Interviewer: Which surface of the target does the binder cover?

Designer: It covers a mostly helical face of a plasmid stabilization protein from an unclassified Mesorhizobium, along with a short stretch of strand. Aromatic and aliphatic side chains lie among acidic ones there.

Interviewer: The target sequence is: MPRVGWSRDALDDLDEAIAHIGFDAPKSAHLVLDRIEAAVDLLAETPAGRMGRVSGTHEWHVRQTPYIIAYSLTDETLNILRVIHGARDWPEGEWRAE

The starting design, an 82-residue minibinder, is: MSSKEVLEELLKLFKKLQEQKKNKGKPSSKIMKQFVDVVDKYPEELKNALKTSKSKNKKFLDYPPAILPLALFKQKALKAQQ

Backbone model:
């Protein structure tokens, strides 16, 4: 079972994502955090889900969110490198409303 | 900081955020970062303060509501990497 390591950049990406959503759409912030956490757990437990690009980094789309996890697998460690907003179609207006 | 001091600091920052949202229609990003930084630095102290502050208005923690779970998650992740 690989260990999960989070880069500082990935943790900062989480901060920005959750703070941006959560001010006006608190239920959405909880959902996004839960889904990101579940996706990381899946990647740590399911080697087949790590197929992707060859150059030592991989991308996994977090279901039902606009976020993509960029990661690598090295020597029994799953390295979470970035949490990227992959699209601009996230409904900002609905989530920034009171 | 003690658990009481953490809660007092967050309440102070929350009041500033509410004033800026009222006056400018949106919160200051600088004050938001200060709020997040305090929670990130003292998540266990905040968790403890919330256990003892049952009668207090806790709506400031709904803003953003995932911030304490996120701070606890990040603290655990960073410790595991040492």
């Amino acid at each position: 079972m690989p260990r999960v390591g989070w880069s500082r950049d990935a943790l900062d990406d989480l901060d920005e994502a959750i703070a941006h959503i959560g001010f006006d759409a608190p239920k959405s912030a909880h959902l996004v955090l839960d889904r990101i956490e579940a996706a990381v757990d899946l990647l740590a437990e399911t080697p087949a889900g790590r197929m992707g690009r060859v150059s030592g980094t991989h991308e996994w789309h977090v279901r039902q969110t606009p976020y993509i996890i960029a990661y690598s697998l090295t020597d029994e460690t799953l390295n979470i490198l970035r949490v990227i907003h992959g699209a601009r179609d996230w409904p900002e207006g609905e989530w920034r409303a009171e | 900081m003690s658990s009481k001091e953490v809660l007092e600091e967050l309440l102070k920052l929350f009041k500033k955020l509410q004033e800026q949202k009222k006056n400018k229609g949106k919160p200051s990003s600088k004050i938001m970062k200060q709020f997040v930084d305090v929670v990130d630095k003292y998540p266990e102290e905040l968790k403890n303060a919330l256990k003892t502050s049952k009668s207090k208005n806790k709506k400031f923690l709904d803003y953003p509501p995932a911030i304490l779970p996120l701070a606890l998650f990040k603290q655990k992740a960073l410790k595991a990497q040492q």

How much is known about the pair?

Designer: All structures and effects on binding are computed estimates, and none has been tested by experiment. The starting design has no reliable placement on the target.

Interviewer: Does K74R, in the binder's fourth helix, help or hurt?

Designer: It is predicted to hurt. Arginine keeps the positive charge but spreads it over a broader group. Neither version docks convincingly, so no contact explains the loss.

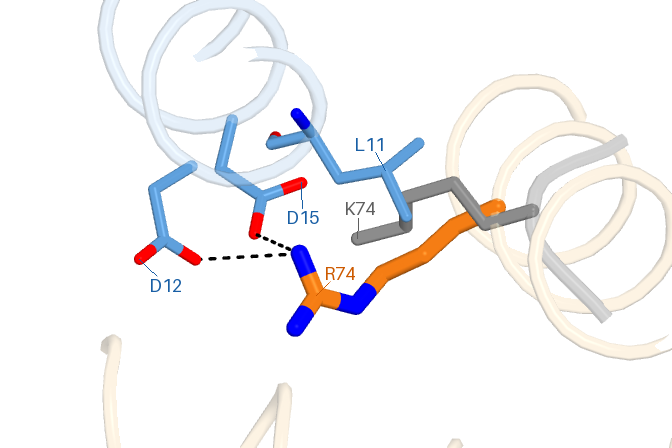
K74R is shown near target L11, D12 and D15, with the old side chain gray, the new one orange and target residues blue. Throughout, dashed lines are the polar contacts of just the one model drawn; only those that persist from model to model count as bonds in the text.

Interviewer: Are Y63F and L70K together, both in that helix, an improvement on the start?

Designer: No, a predicted step backward. One change removes a ring hydroxyl, and the other puts a charge in place of a hydrophobic side chain. The placement stays uncertain, and this step alone cannot separate their effects.

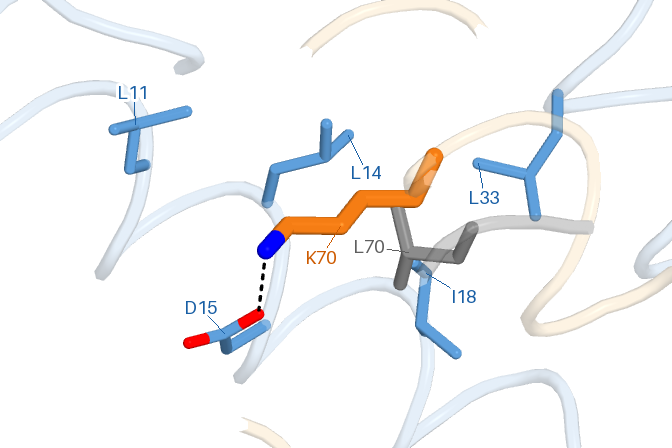
L70K is shown with target L11, L14, D15, I18 and L33.

Interviewer: Is K74W harmful or helpful?

Designer: Harmful, according to the prediction. A bulky aromatic ring replaces the flexible, charged lysine, again without a dependable pose. Both replacements tried here fare worse than lysine, so charge alone seems not to be the issue.

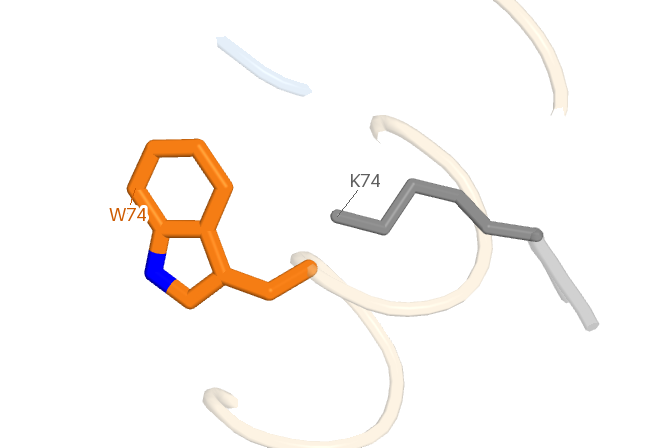
K74W is shown with the old binder laid onto the new pose and no target residue close enough to draw.

Interviewer: Does A77M, further along the fourth helix, improve the fit to the target?

Designer: No, predicted binding is about unchanged. Methionine offers a longer hydrophobic reach than alanine, but the binder still finds no settled position. The start remains the best design so far.

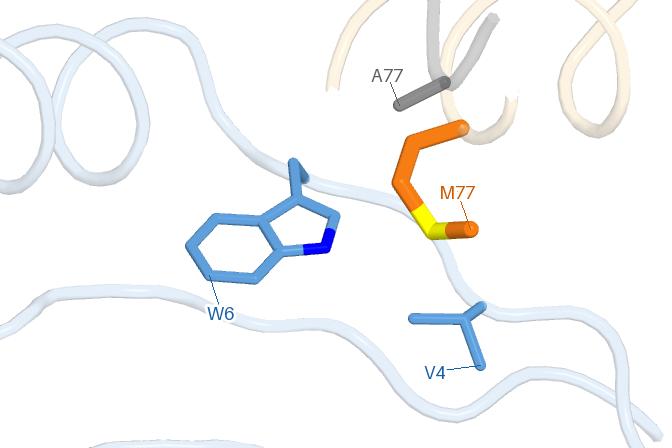
A77M is shown with target V4 and W6.

Interviewer: Could A66R, in the same helix, boost binding?

Designer: No, it is expected to reduce binding. A methyl group becomes a long, charged side chain that needs much more room. Without a trustworthy pose, the cause remains open.

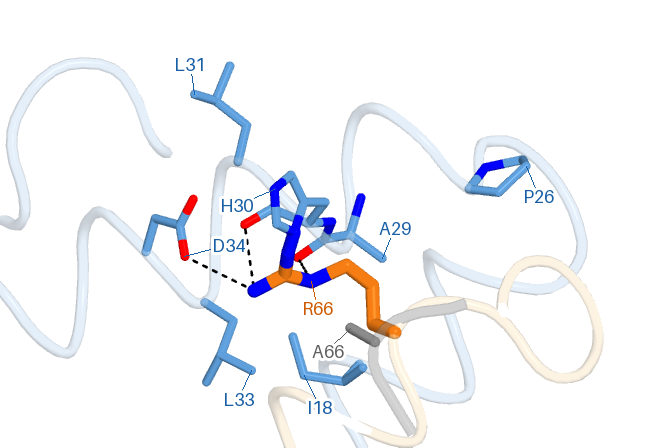
A66R is shown with target I18, P26, A29, H30, L31, L33 and D34.

Interviewer: Do P65R and K74L together help or hurt?

Designer: They hurt, by the prediction. The fourth helix trades a rigid proline for a charged residue and a lysine for a hydrophobic one. Neither design is placed reliably, and neither change can be singled out.

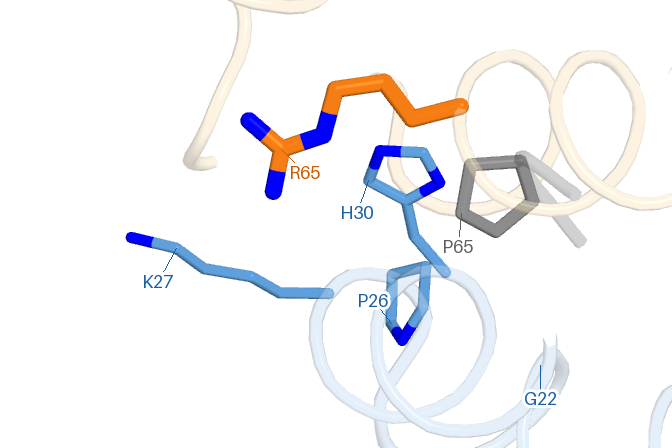
P65R is shown with target G22, P26, K27 and H30.

Interviewer: Is I31T, in the binder's second helix, an improvement?

Designer: No, the two are predicted to be roughly equal. Threonine keeps isoleucine's branching but is smaller and more polar. Docking remains unresolved, and the change is not kept.

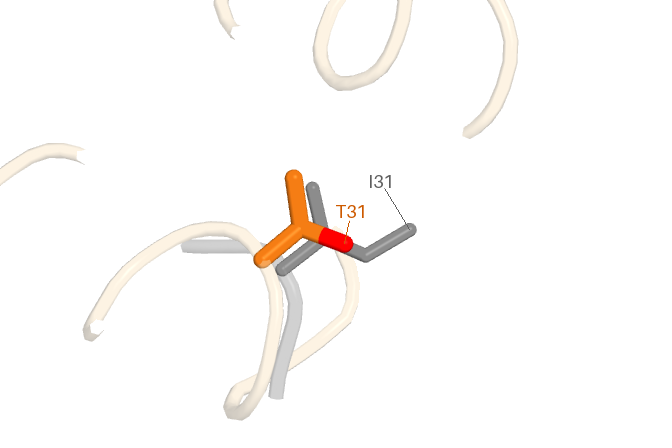
I31T is shown with no target residue close enough to draw.

Interviewer: Is K21F with Q81A harmful or helpful?

Designer: Harmful, the prediction suggests. The first helix swaps a charge for an aromatic ring, while the end of the fourth loses an amide. There are no dependable contacts to explain the result.

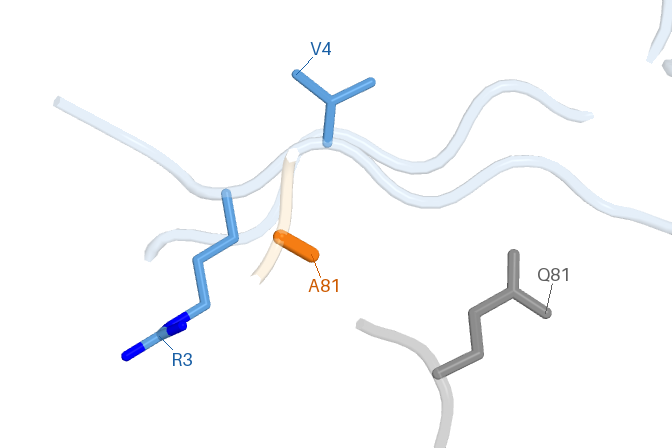
Q81A is shown near target R3 and V4, with the old binder laid onto the new pose.

Interviewer: Does Y63F on its own improve the fit?

Designer: Yes, predicted binding improves greatly, making this the best design so far. The binder now takes a well-defined position, with its F63 against target G22 and F23. Glycine leaves room for a ring to lie close to the helix, and a tyrosine hydroxyl may be costly to bury there. Since Y63F fares badly when paired with L70K, the lysine appears responsible for that earlier loss.

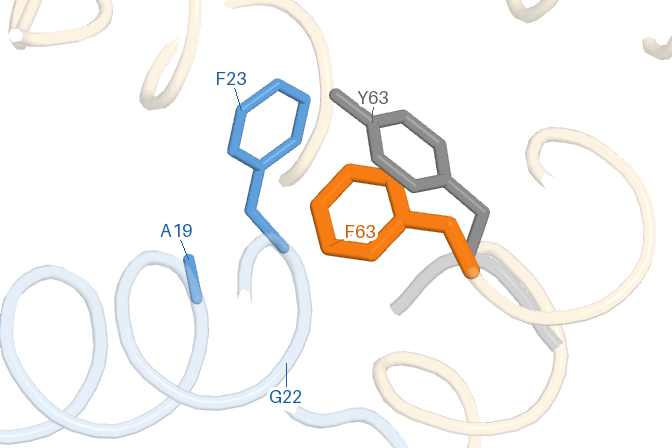
Y63F is shown with target A19, G22 and F23.

Interviewer: With F63 carried forward, could K21E and M32I, in the first and second helices, boost binding?

Designer: No, they are expected to reduce it sharply. Binder K21 rests against target F23 and forms a salt bridge with D24, while binder M32 covers target A19, H20 and F23. After the changes, the placement becomes uncertain. Glutamate may repel D24, and isoleucine may lack methionine's reach, but either could dominate.

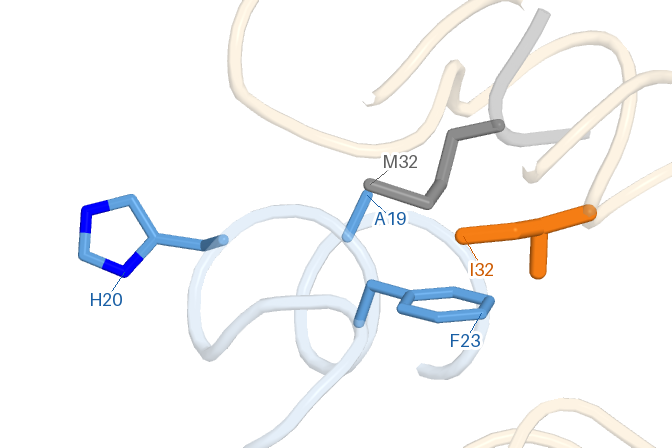
M32I is shown with target A19, H20 and F23.

Interviewer: Does P69F, in the fourth helix, help or hurt?

Designer: It hurts predicted binding badly. Binder P69 sits against target H30, and with phenylalanine there is no longer a reliable pose. The ring may be too large for that space, or proline may set a local helix shape that the interface needs.

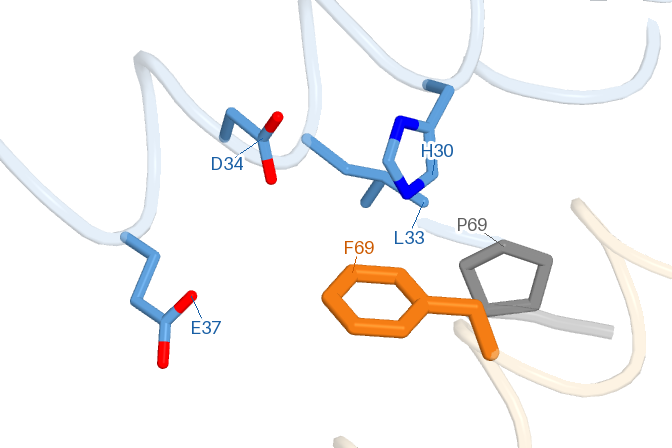
P69F is shown with target H30, L33, D34 and E37.

Interviewer: Are F73Y and A77I, a turn apart in that helix, an improvement on the best design so far?

Designer: Yes, a predicted improvement, and both are carried forward. Binder Y73 keeps the phenylalanine's contacts with target W6, L14, L33 and E37. Binder A77 only grazes target W6, whereas I77 lies against both W6 and L11. Fuller hydrophobic packing is a plausible reason, though the tyrosine could contribute too.

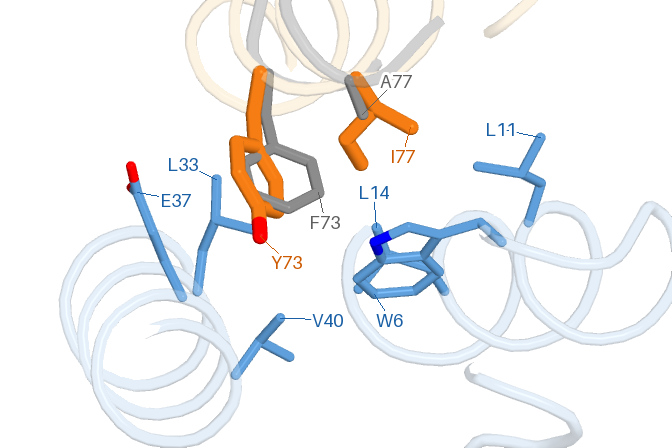
F73Y and A77I are shown with target W6, L11, L14, L33, E37 and V40.

Interviewer: Is Q18E, in the first helix, harmful or helpful?

Designer: Neither, as modelled. Glutamine and glutamate have similar shapes, and both lean on target F23. That contact seems indifferent to the added charge, and the binder keeps Q18.

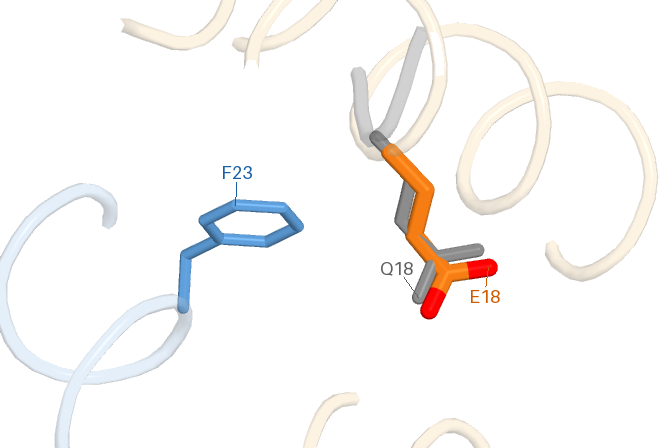
Q18E is shown with target F23.

Interviewer: Does L78F, late in the fourth helix, improve the fit?

Designer: No, computed binding is essentially unchanged. Binder L78 just brushes target L11, and phenylalanine makes no lasting target contact. Neighbouring binder I77 also loses its contact with L11, at no evident cost. Leucine stays.

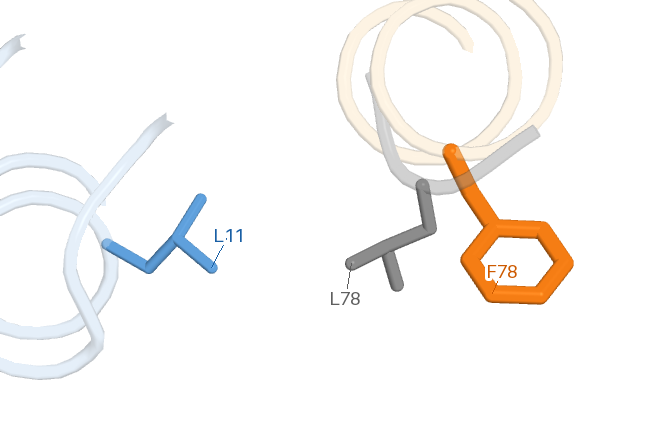
L78F is shown with target L11.

Interviewer: Could I77V boost binding?

Designer: No, binding is expected to stay level. The shorter valine still meets target W6 but no longer reaches L11, and binder Y73 loses touch with target L33. Those two contacts appear dispensable here, although the best design so far retains I77.

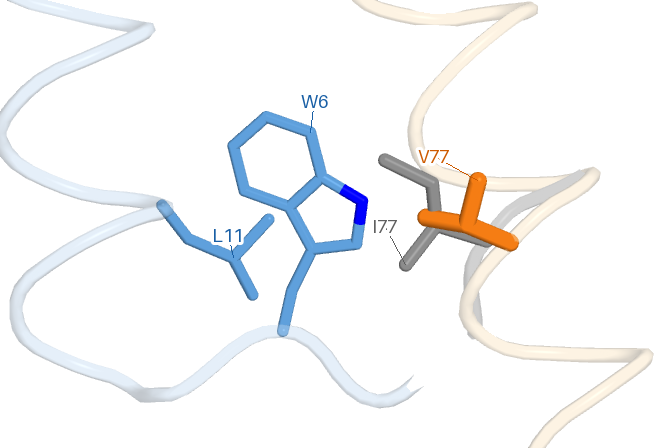
I77V is shown with target W6 and L11.

Interviewer: Does D62T, early in the fourth helix, help or hurt?

Designer: Neither, by the prediction. Aspartate and threonine both rest on target P26, which suggests that this contact does not need a negative charge. The binder keeps D62.

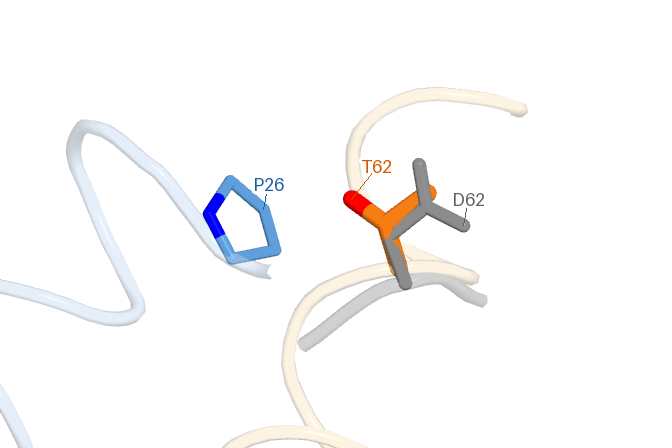
D62T is shown with target P26.

Interviewer: Is A49G, in the third helix, combined with D62G an improvement?

Designer: No, a large predicted step backward. Binder position 49 has no stable target contact either way. Glycine at 62 gives up the contact with target P26, and binder M32 separates from target H20. Glycine also tends to loosen helices, so either change could disturb the scaffold, and the blame cannot be divided.

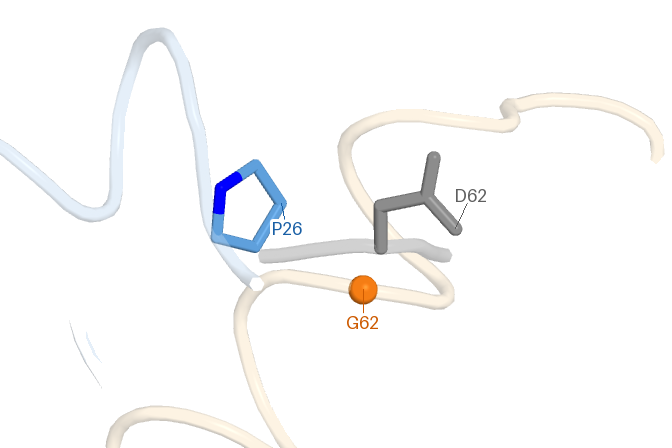
D62G is shown with target P26.

Interviewer: Is F63G with I67P, both in the fourth helix, harmful or helpful?

Designer: Very harmful, the prediction indicates. Binder F63 covers target G22 and F23, and binder I67 meets target A19, but the variant has no convincing placement. Glycine removes the ring and proline can distort the helix, so either or both may be responsible.

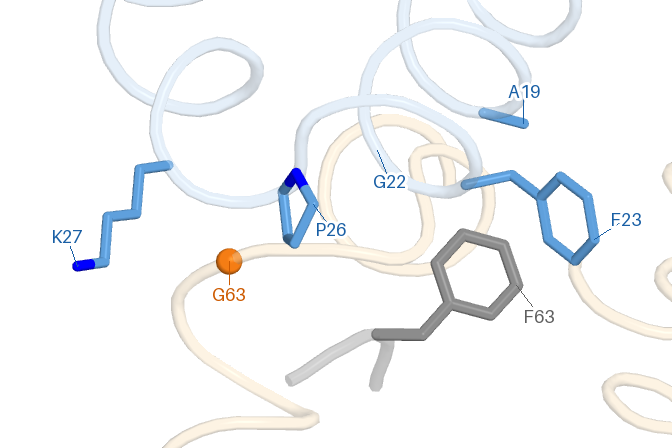
F63G is shown near target A19, G22, F23, P26 and K27, with the variant laid onto the earlier design's pose.

Interviewer: Which design is best overall?

Designer: The one carrying Y63F, F73Y and A77I. It is predicted to bind far better than the start, with a confidently modelled interface.

Its sequence is: MSSKEVLEELLKLFKKLQEQKKNKGKPSSKIMKQFVDVVDKYPEELKNALKTSKSKNKKFLDFPPAILPLALYKQKILKAQQ

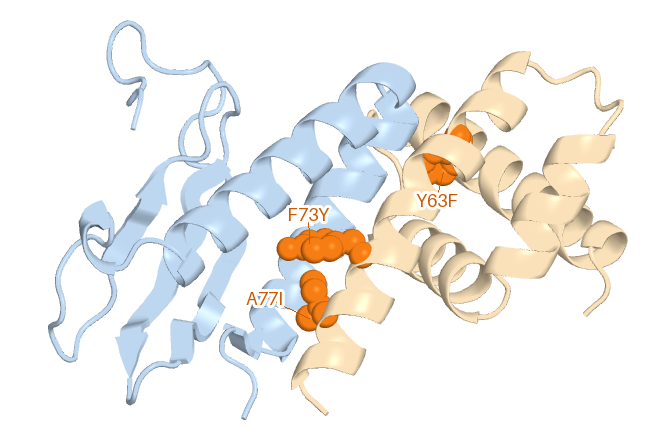
The whole final complex is shown with the target pale blue, the binder pale orange and the side chains that differ from the start as orange spheres.

Interviewer: What does this target want from a binder?

Designer: The predictions favor a largely hydrophobic enclosure around target F23. Phenylalanine at binder position 63 has the clearest support, and binder F14, L17, Q18, K21, P27 and M32 complete the surround. At a second patch, they favor an aromatic residue at binder position 73 and a branched hydrophobic one at 77, both against target W6. Valine serves about as well as isoleucine there.

Between the patches, binder L70 lies on target L14, D15, I18 and L33, a mostly nonpolar setting that probably suits lysine poorly. Positive charge appears better placed where binder K21, K74 and K76 form modelled salt bridges with target D24, D15 and E37, respectively. Proline is favored over phenylalanine at binder position 69, while 62 accepts aspartate or threonine.

The predictions argue against tyrosine at binder position 63, lysine at 70 and a bulky ring at 69. On the less direct evidence of paired changes, they also discourage an acid facing target D24, and new glycines or prolines in the binder's helices.